# Mutating a minibinder against glucosamine 6-phosphate N-acetyltransferase

The target is glucosamine 6-phosphate N-acetyltransferase from Smittium.

Target sequence: MSEYLFDPSLISAQVRESIGPDFSVRPLSINDFENGYMEILQTLTTVGDVTKEMYEAQFSLMKSLNKYIVVFVETKSNKIAASGALLVELKFAQNCGKVGHIEDVAVIPSFQGRKLGFLIISVLKAMAVDLKCYKISLNCNEGNIPFYQKCGLEKRESQMVLYIKSLQRL

Starting binder: NDDDDDLTALQILFYKYFEAWALFKEKKAAGEEFTEEDIDNFLDELEASLKRNGIDNPSIKELARSMFDGFLEFVKDDDDDVNVQ

The predicted pose of the binder on its target:
């Protein structure tokens, strides 16, 4: 069984070469629980008390769910500097098309200011077109709208949310 | 068909973006500026590639202009990190 969440070749050689040499880009690894991935997620949301066993179980389930988590690793330190996810939703619409949802994009604070957020979005967009998605979609804070407009996205609709769990934990 | 042409056009455009990033890094290392002329050159290369693939789609050209203008603004800006939930 591969240590990676998905086949690394889904990140094209041209993309990998463009990211280097100071950083490399690869799929999330089953070993990244101990290599800083949980710390990245903590910058975005409440993670809770996730154990290695819980991480590994969820990782195994994700392998079959069209979820593509990528990480940027600083070559010098071998530390994860940034991450982002593409979730590919299969639909009947648009001749049985696919929608790529960008989620969980974060850059570790000590690595900010090096364009990694821009690069992660660019990697996920390239993967979405390579996977033949007809649409790329994300939700963002209002302050980030100008950034994503520069990335070629348009402001379209509002997100509506009902929290099923306690409001203090979502 | 037209759907395949649109996918091809977006692939060409998004990969041109990585070429622009590579040039920006090369110029930065050499102490050179990334300029509007560089953007114009990438847009010309994109148009040539679309023509070679038989693609004539004004919406893709408009999107490309918007994205490369945004790229130029982005590489001039030192503040670049945003989070997505």
């Amino acid at each position: 069984m591969s240590e990676y969440l998905f086949d690394p070749s889904l990140i094209s050689a041209q993309v990998r070469e463009s990211i280097g040499p100071d950083f490399s880009v690869r799929p999330l690894s089953i070993n990244d629980f101990e290599n800083g991935y949980m710390e990245i997620l903590q910058t975005l949301t409440t993670v809770g008390d996730v154990t290695k066993e819980m991480y590994e179980a969820q990782f195994s389930l994700m392998k079959s769910l069209n979820k593509y988590i990528v990480v940027f690793v600083e070559t010098k330190s071998n530390k994860i500097a940034a991450s982002g996810a593409l979730l590919v939703e299969l639909k009947f619409a648009q001749n049985c098309g696919k929608v790529g949802h960008i989620e969980d994009v974060a850059v570790i604070p000590s690595f900010q200011g090096r364009k990694l957020g821009f690069l992660i979005i660019s990697v996920l967009k390239a993967m979405a077109v390579d996977l033949k998605c007809y649409k790329i979609s994300l939700n963002c804070n209002e302050g980030n709208i100008p950034f994503y407009q520069k990335c070629g996205l348009e402001k379209r609709e509002s997100q509506m949310v009902l929290y099923i769990k306690s409001l203090q934990r979502l | 068909n037209d759907d395949d042409d649109d996918l091809t056009a977006l692939q060409i455009l998004f990969y041109k973006y990585f070429e622009a990033w590579a040039l920006f890094k090369e110029k930065k290392a050499a102490g050179e500026e990334f300029t509007e002329e560089d953007i114009d050159n990438f847009l010309d290369e994109l148009e040539a590639s679309l023509k070679r693939n038989g693609i004539d789609n004004p919406s893709i050209k408009e999107l490309a202009r918007s994205m490369f203008d945004g790229f130029l603004e982005f590489v001039k800006d030192d503040d670049d990190d945003v989070n997505v939930q």

Nothing here is measured in a lab: the structures and the effect of each mutation are all computed predictions.

## Y15F

In the starting design, our first reference, Y15 on helix 1 hydrogen-bonds to the target's S12 and D130 and rests against its Q14, V15 and A126. Following Y15F, the binder is predicted to bind far more weakly, so tyrosine stays.

The mutant cannot be placed reliably on the target. Since phenylalanine lacks only the hydroxyl, those hydrogen bonds probably matter.

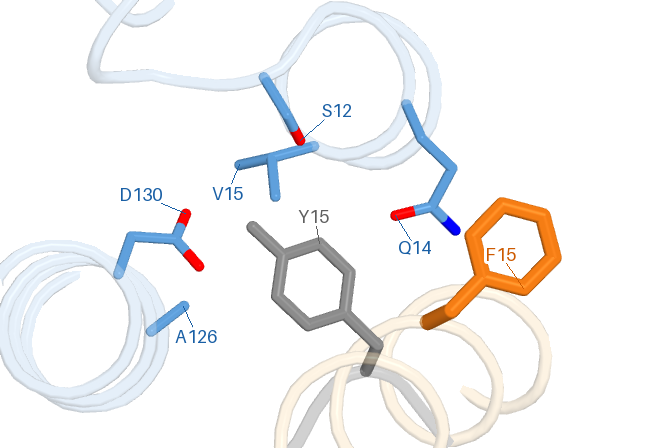
Y15F beside target S12 and D130, with the old side chain gray, the new one orange and target residues blue. Dashes in these pictures mark polar contacts in a single prediction; the text follows the consensus of the predictions, so the two can differ.

## S66Y and F74I

On binder helix 3, S66 has no consistent partner, while F74 lies against target K115, F118 and F147. With both mutations, modelled binding is stronger, and this mutant becomes the reference.

Y66 reaches target Q149 and G152, hydrogen-bonding to the former's backbone. I74 meets target F118 and K150, although binder E73 loses its salt bridge to that lysine. The added reach, a better-fitting hydrophobic side chain or both could be responsible.

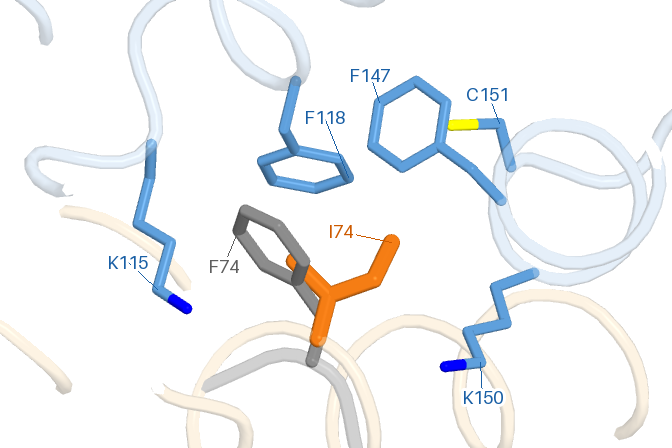
F74I among target K115, F118, F147 and K150.

## F14T and I74V

Binder F14 covers target K125 and V129, and binder I74 touches target F118 and K150. When both shrink, the predicted result is rough parity with the reference, which stays.

T14 contacts target A126 instead, while V74 keeps isoleucine's partners. Both positions may tolerate less bulk, though opposing effects could be cancelling.

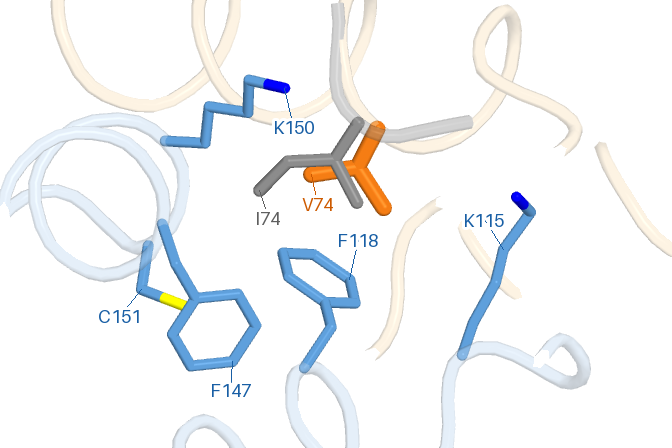
I74V with target K115, F118 and K150.

## I74E and Q85N

This mutant puts a charge at binder I74, beside target F118, and shortens the terminal Q85, which only grazes the target. Following these mutations, the binder is expected to bind far more weakly, and neither is kept.

E74 forms salt bridges with target K115 and K150, but binder D81 loses hydrogen bonds to the target backbone at L116 and G117. A carboxylate against an aromatic ring may cost more than the bridges repay, though this pair cannot isolate the cause.

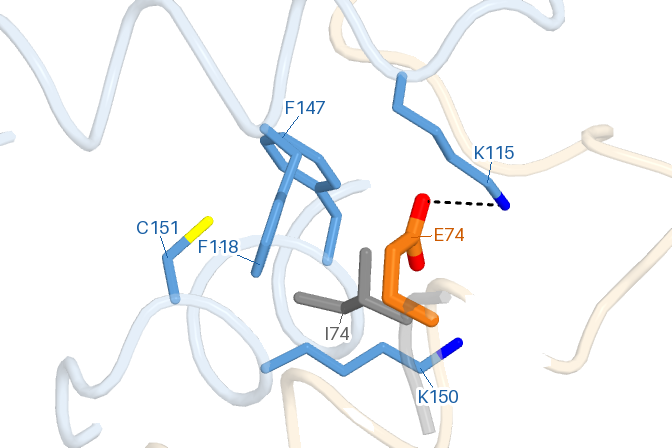
I74E near target K115, F118 and K150.

## Y17F

Y17, on binder helix 1, leans on target F118. Without its hydroxyl, the binder is computed to bind more strongly than the reference, and Y17F is carried forward.

F17 itself hardly reaches that ring. Elsewhere, binder F18 gains target A126 and binder E73 regains its salt bridge to target K150, so the benefit may be indirect.

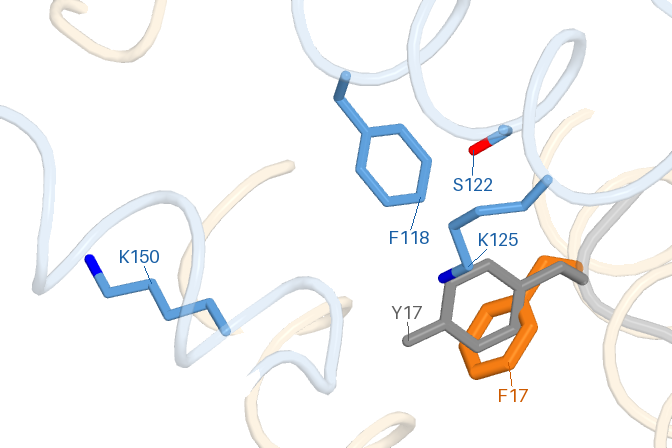
Y17F with target F118, S122 and K125.

## F14Y

Here a hydroxyl is added to binder F14, which lies across target K125 and V129. The predicted result is a loss of binding relative to the reference, so phenylalanine remains.

Y14 keeps both partners, but binder L7 leaves target V129 and binder F18 leaves target A126. Accommodating the hydroxyl may nudge helix 1.

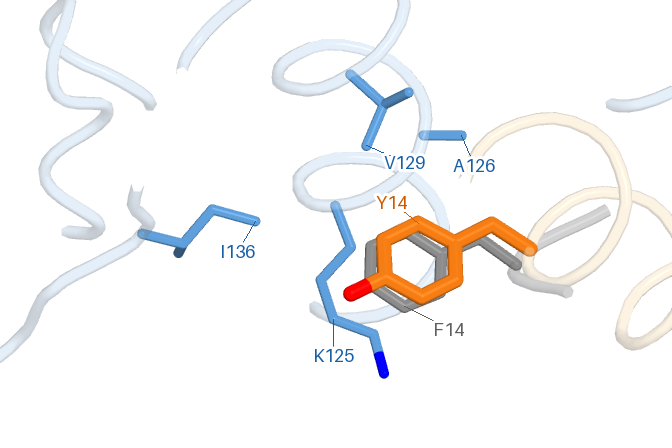
F14Y beside target K125, A126 and V129.

## D80L

D80, in the binder's tail after helix 3, forms a salt bridge with target K115. Following D80L, the binder is predicted to bind far more strongly, making this the new reference.

L80 settles against target F147 and K150 while its backbone hydrogen-bonds to target K115. Binder I74 now reaches the same phenylalanine. This hydrophobic cluster plausibly outweighs a salt bridge that competes with water.

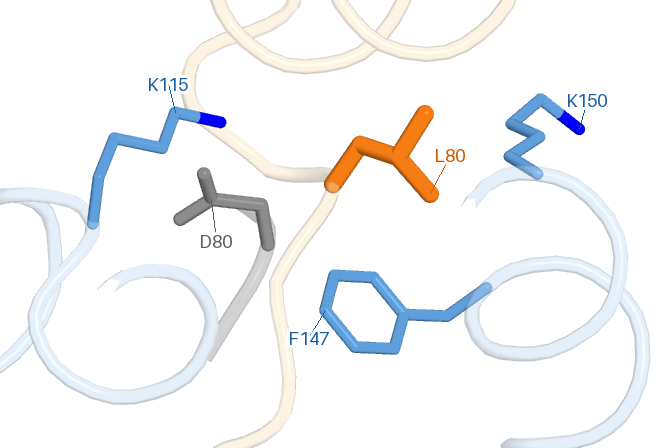
D80L among target K115, F147 and K150.

## E73D

E73, on binder helix 3, pairs with the charge of target K150. Shortened by one carbon, it gives a mutant expected to bind about as strongly as the reference, which is retained.

D73 makes the same salt bridge, suggesting that the flexible lysine accommodates either length.

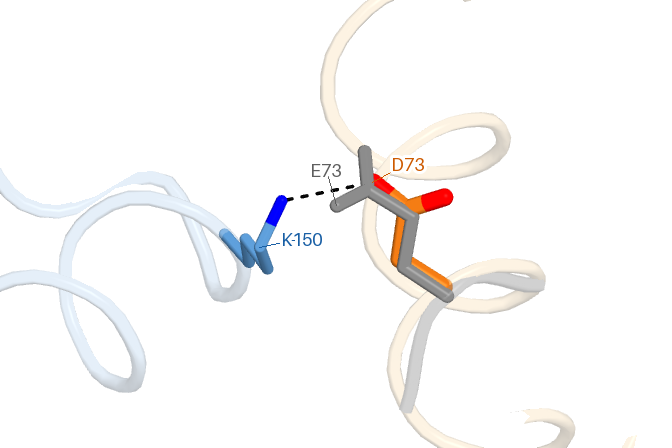
E73D next to target K150.

## W21Y and K25L

On binder helix 1, W21 contacts target K115 and L119, and K25 hydrogen-bonds to the target backbone at S18 and G20. The computed result of replacing both is a loss in binding, and the pair is dropped.

Y21 touches target I19 and L119, while L25 makes little contact. Leucine's side chain cannot donate hydrogen bonds, a likely cost, but the smaller ring may also contribute.

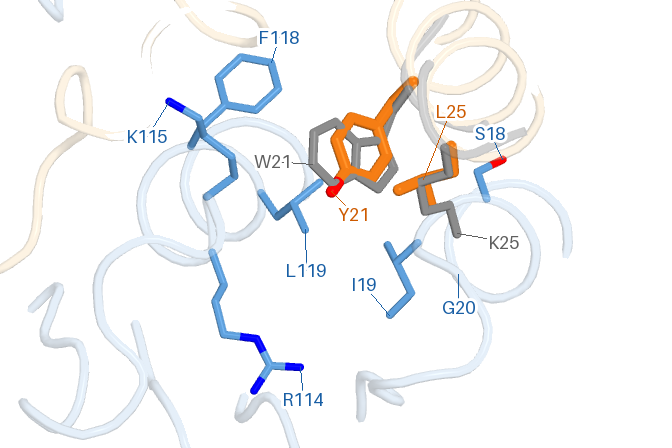
W21Y and K25L with target S18, I19, G20, K115 and L119.

## Q85N

In the current reference, binder Q85 pairs backbone to backbone with target V105, hydrogen-bonds to target N139 and Y148, and touches target C140. Following Q85N alone, predicted binding is about as strong as before, and glutamine stays.

N85 preserves those hydrogen bonds. This points toward I74E as the problem in the earlier pair, although the tail sits differently there.

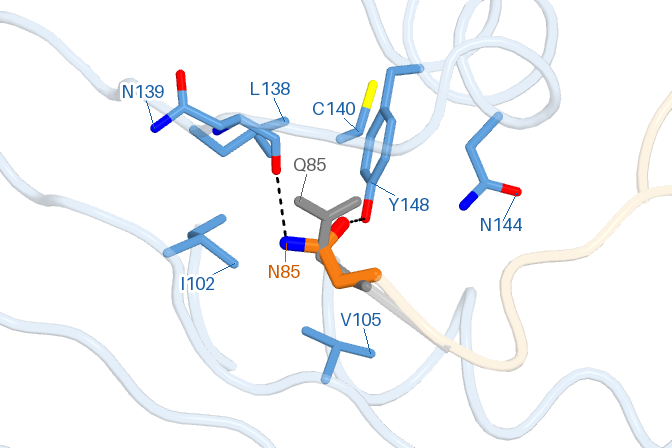
Q85N among target V105, N139, C140 and Y148.

## F71M

F71, on binder helix 3, meets the ring of target F118. With methionine there, the binder is modelled to bind far more weakly than the reference, so F71 is kept.

M71 still touches that ring, but binder Y15 and F18 both lose target A126. A rigid aromatic pair may brace the interface in a way that a flexible chain cannot.

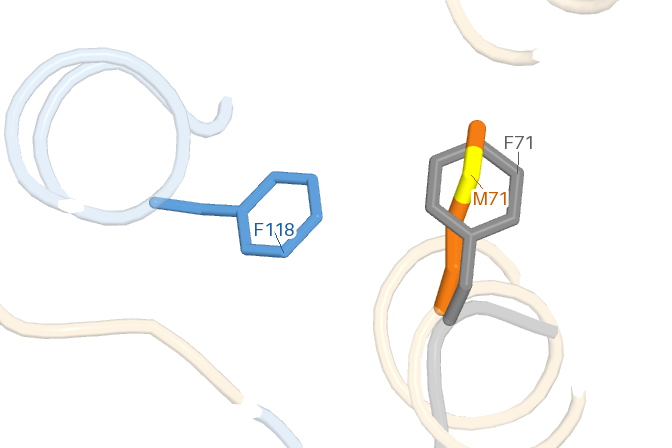
F71M beside target F118.

## Y15R

Arginine now replaces binder Y15, the hydrogen-bond partner of target S12 and D130. The predicted result is weaker binding than the reference, and the mutation is discarded.

R15 contacts only target Q14 and forms no salt bridge with the aspartate. A complementary charge apparently cannot substitute for a well-placed ring and hydroxyl.

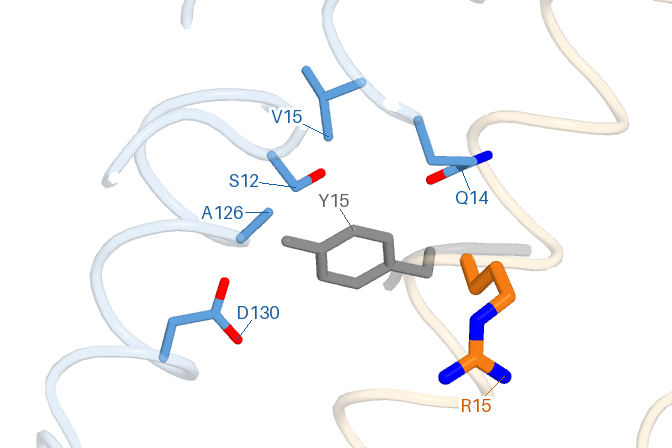
Y15R with target S12, Q14 and D130.

## V82D

V82, in the binder's tail, nestles against target G117, F147 and Y148. Following V82D, the binder is expected to bind more weakly, so valine stays.

D82 moves to target Q112 and hydrogen-bonds to the backbone of target G113, while binder L80 loses its hold on target K115 and K150. The charge seems to draw this residue off the aromatic patch and rearrange the tail.

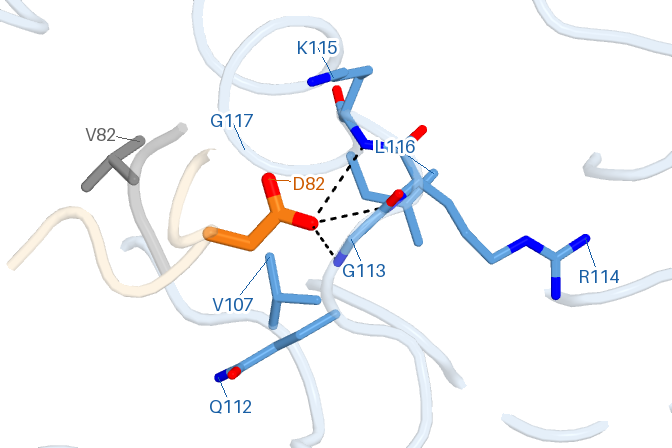
V82D near target Q112, G113 and G117.

## L80F

Binder L80 rests on target F147 and K150. Enlarged to phenylalanine, it gives a mutant computed to bind far more weakly than the reference, and leucine is retained.

F80 keeps only target F147, and the backbone hydrogen bond to target K115 disappears. Being hydrophobic is apparently not enough: the ring is probably too large or too flat for this spot.

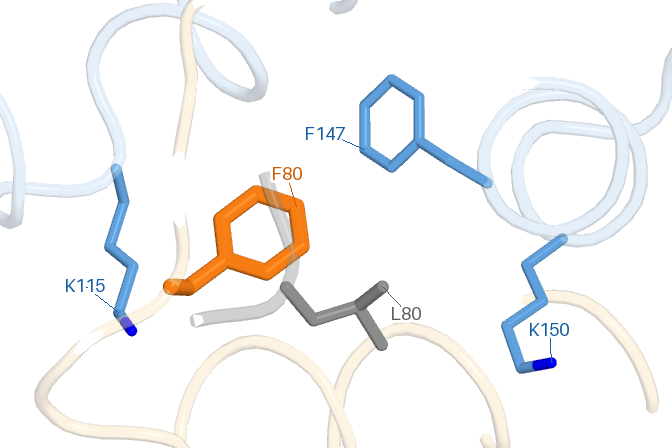
L80F among target K115, F147 and K150.

## L10M

L10, on binder helix 1, only brushes target V129. For L10M, the predicted result is near parity in binding, leaving the reference unchanged.

M10 is just as peripheral, which likely explains the indifference.

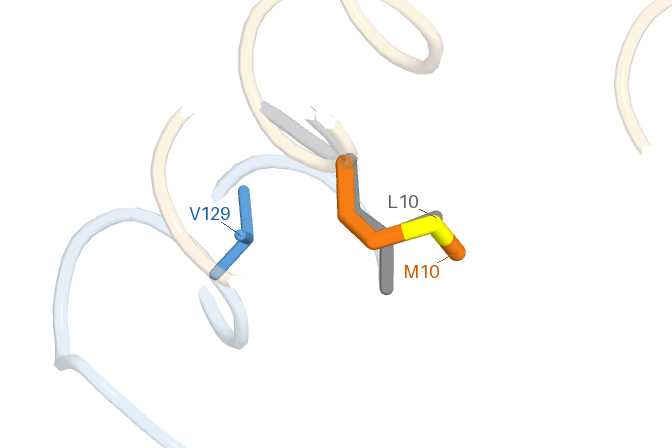
L10M near target V129.

## L7N

Binder L7 lies against target V129 and K132, near the start of helix 1. Following L7N, modelled binding is about as strong as before, and the mutation is not adopted.

N7 hydrogen-bonds to target K132 and the backbone of target V129. Polar contacts seem to compensate for the lost packing.

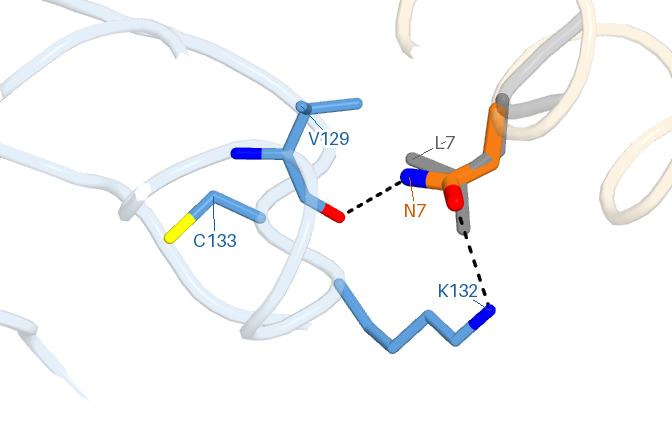
L7N beside target V129 and K132.

## F14Q and Y15F

Binder F14 contacts target K125 and V129, while its neighbor Y15 bonds to target S12 and D130. With both mutated, the binder is predicted to bind far more weakly than the reference, which stands.

Q14 of the binder touches only target A126, and binder F15 only the target's Q14. Y15F alone is very damaging in the starting design, so it may suffice here, and the share due to F14Q is unknown.

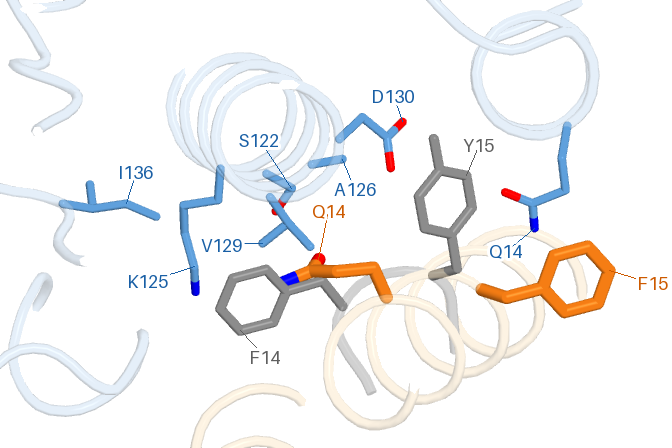
Y15F and F14Q with target Q14, K125, A126, V129 and D130.

## The design with Y17F, S66Y, F74I and D80L

The best design carries these four mutations and is predicted to bind far more strongly than the start, with a confidently modelled interface.

Final binder: NDDDDDLTALQILFYKFFEAWALFKEKKAAGEEFTEEDIDNFLDELEASLKRNGIDNPSIKELARYMFDGFLEIVKDDDLDVNVQ

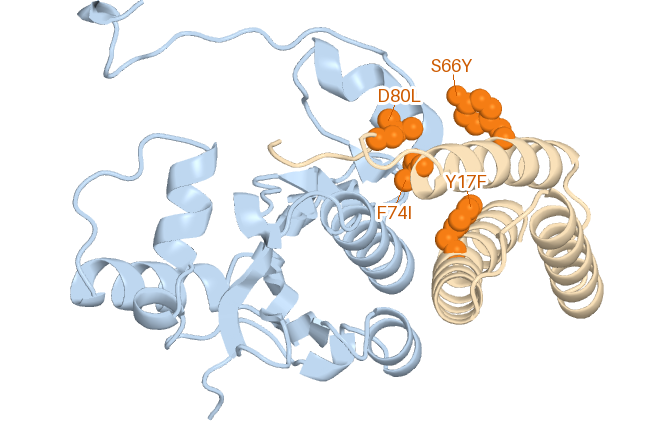
The final complex, with the target pale blue, the binder pale orange and the side chains changed by Y17F, S66Y, F74I and D80L as orange spheres.

## What this target wants from a binder

On binder helix 1, the predictions favor tyrosine at 15, bonded to target S12 and D130, and phenylalanine over tyrosine at 14 and 17. Binder F18 packs broadly but is untested, and W21 and K25 fare better together than their replacements.

On helix 3, they favor an aromatic F71 against target F118, plus the combination of Y66 and a branched hydrophobic residue at 74. In the tail, they favor leucine at 80 and valine at 82, both against target F147. Binder positions 7, 10, 73 and 85 tolerate the substitutions tried.

The predictions argue against removing the hydroxyl at 15 or putting arginine there, trading the ring at 71 for methionine, and adding a ring at 80. They also disfavor acidic side chains at 80, 82 and probably 74: despite the nearby lysines, this part of the target appears to reward well-fitted hydrophobic packing over salt bridges.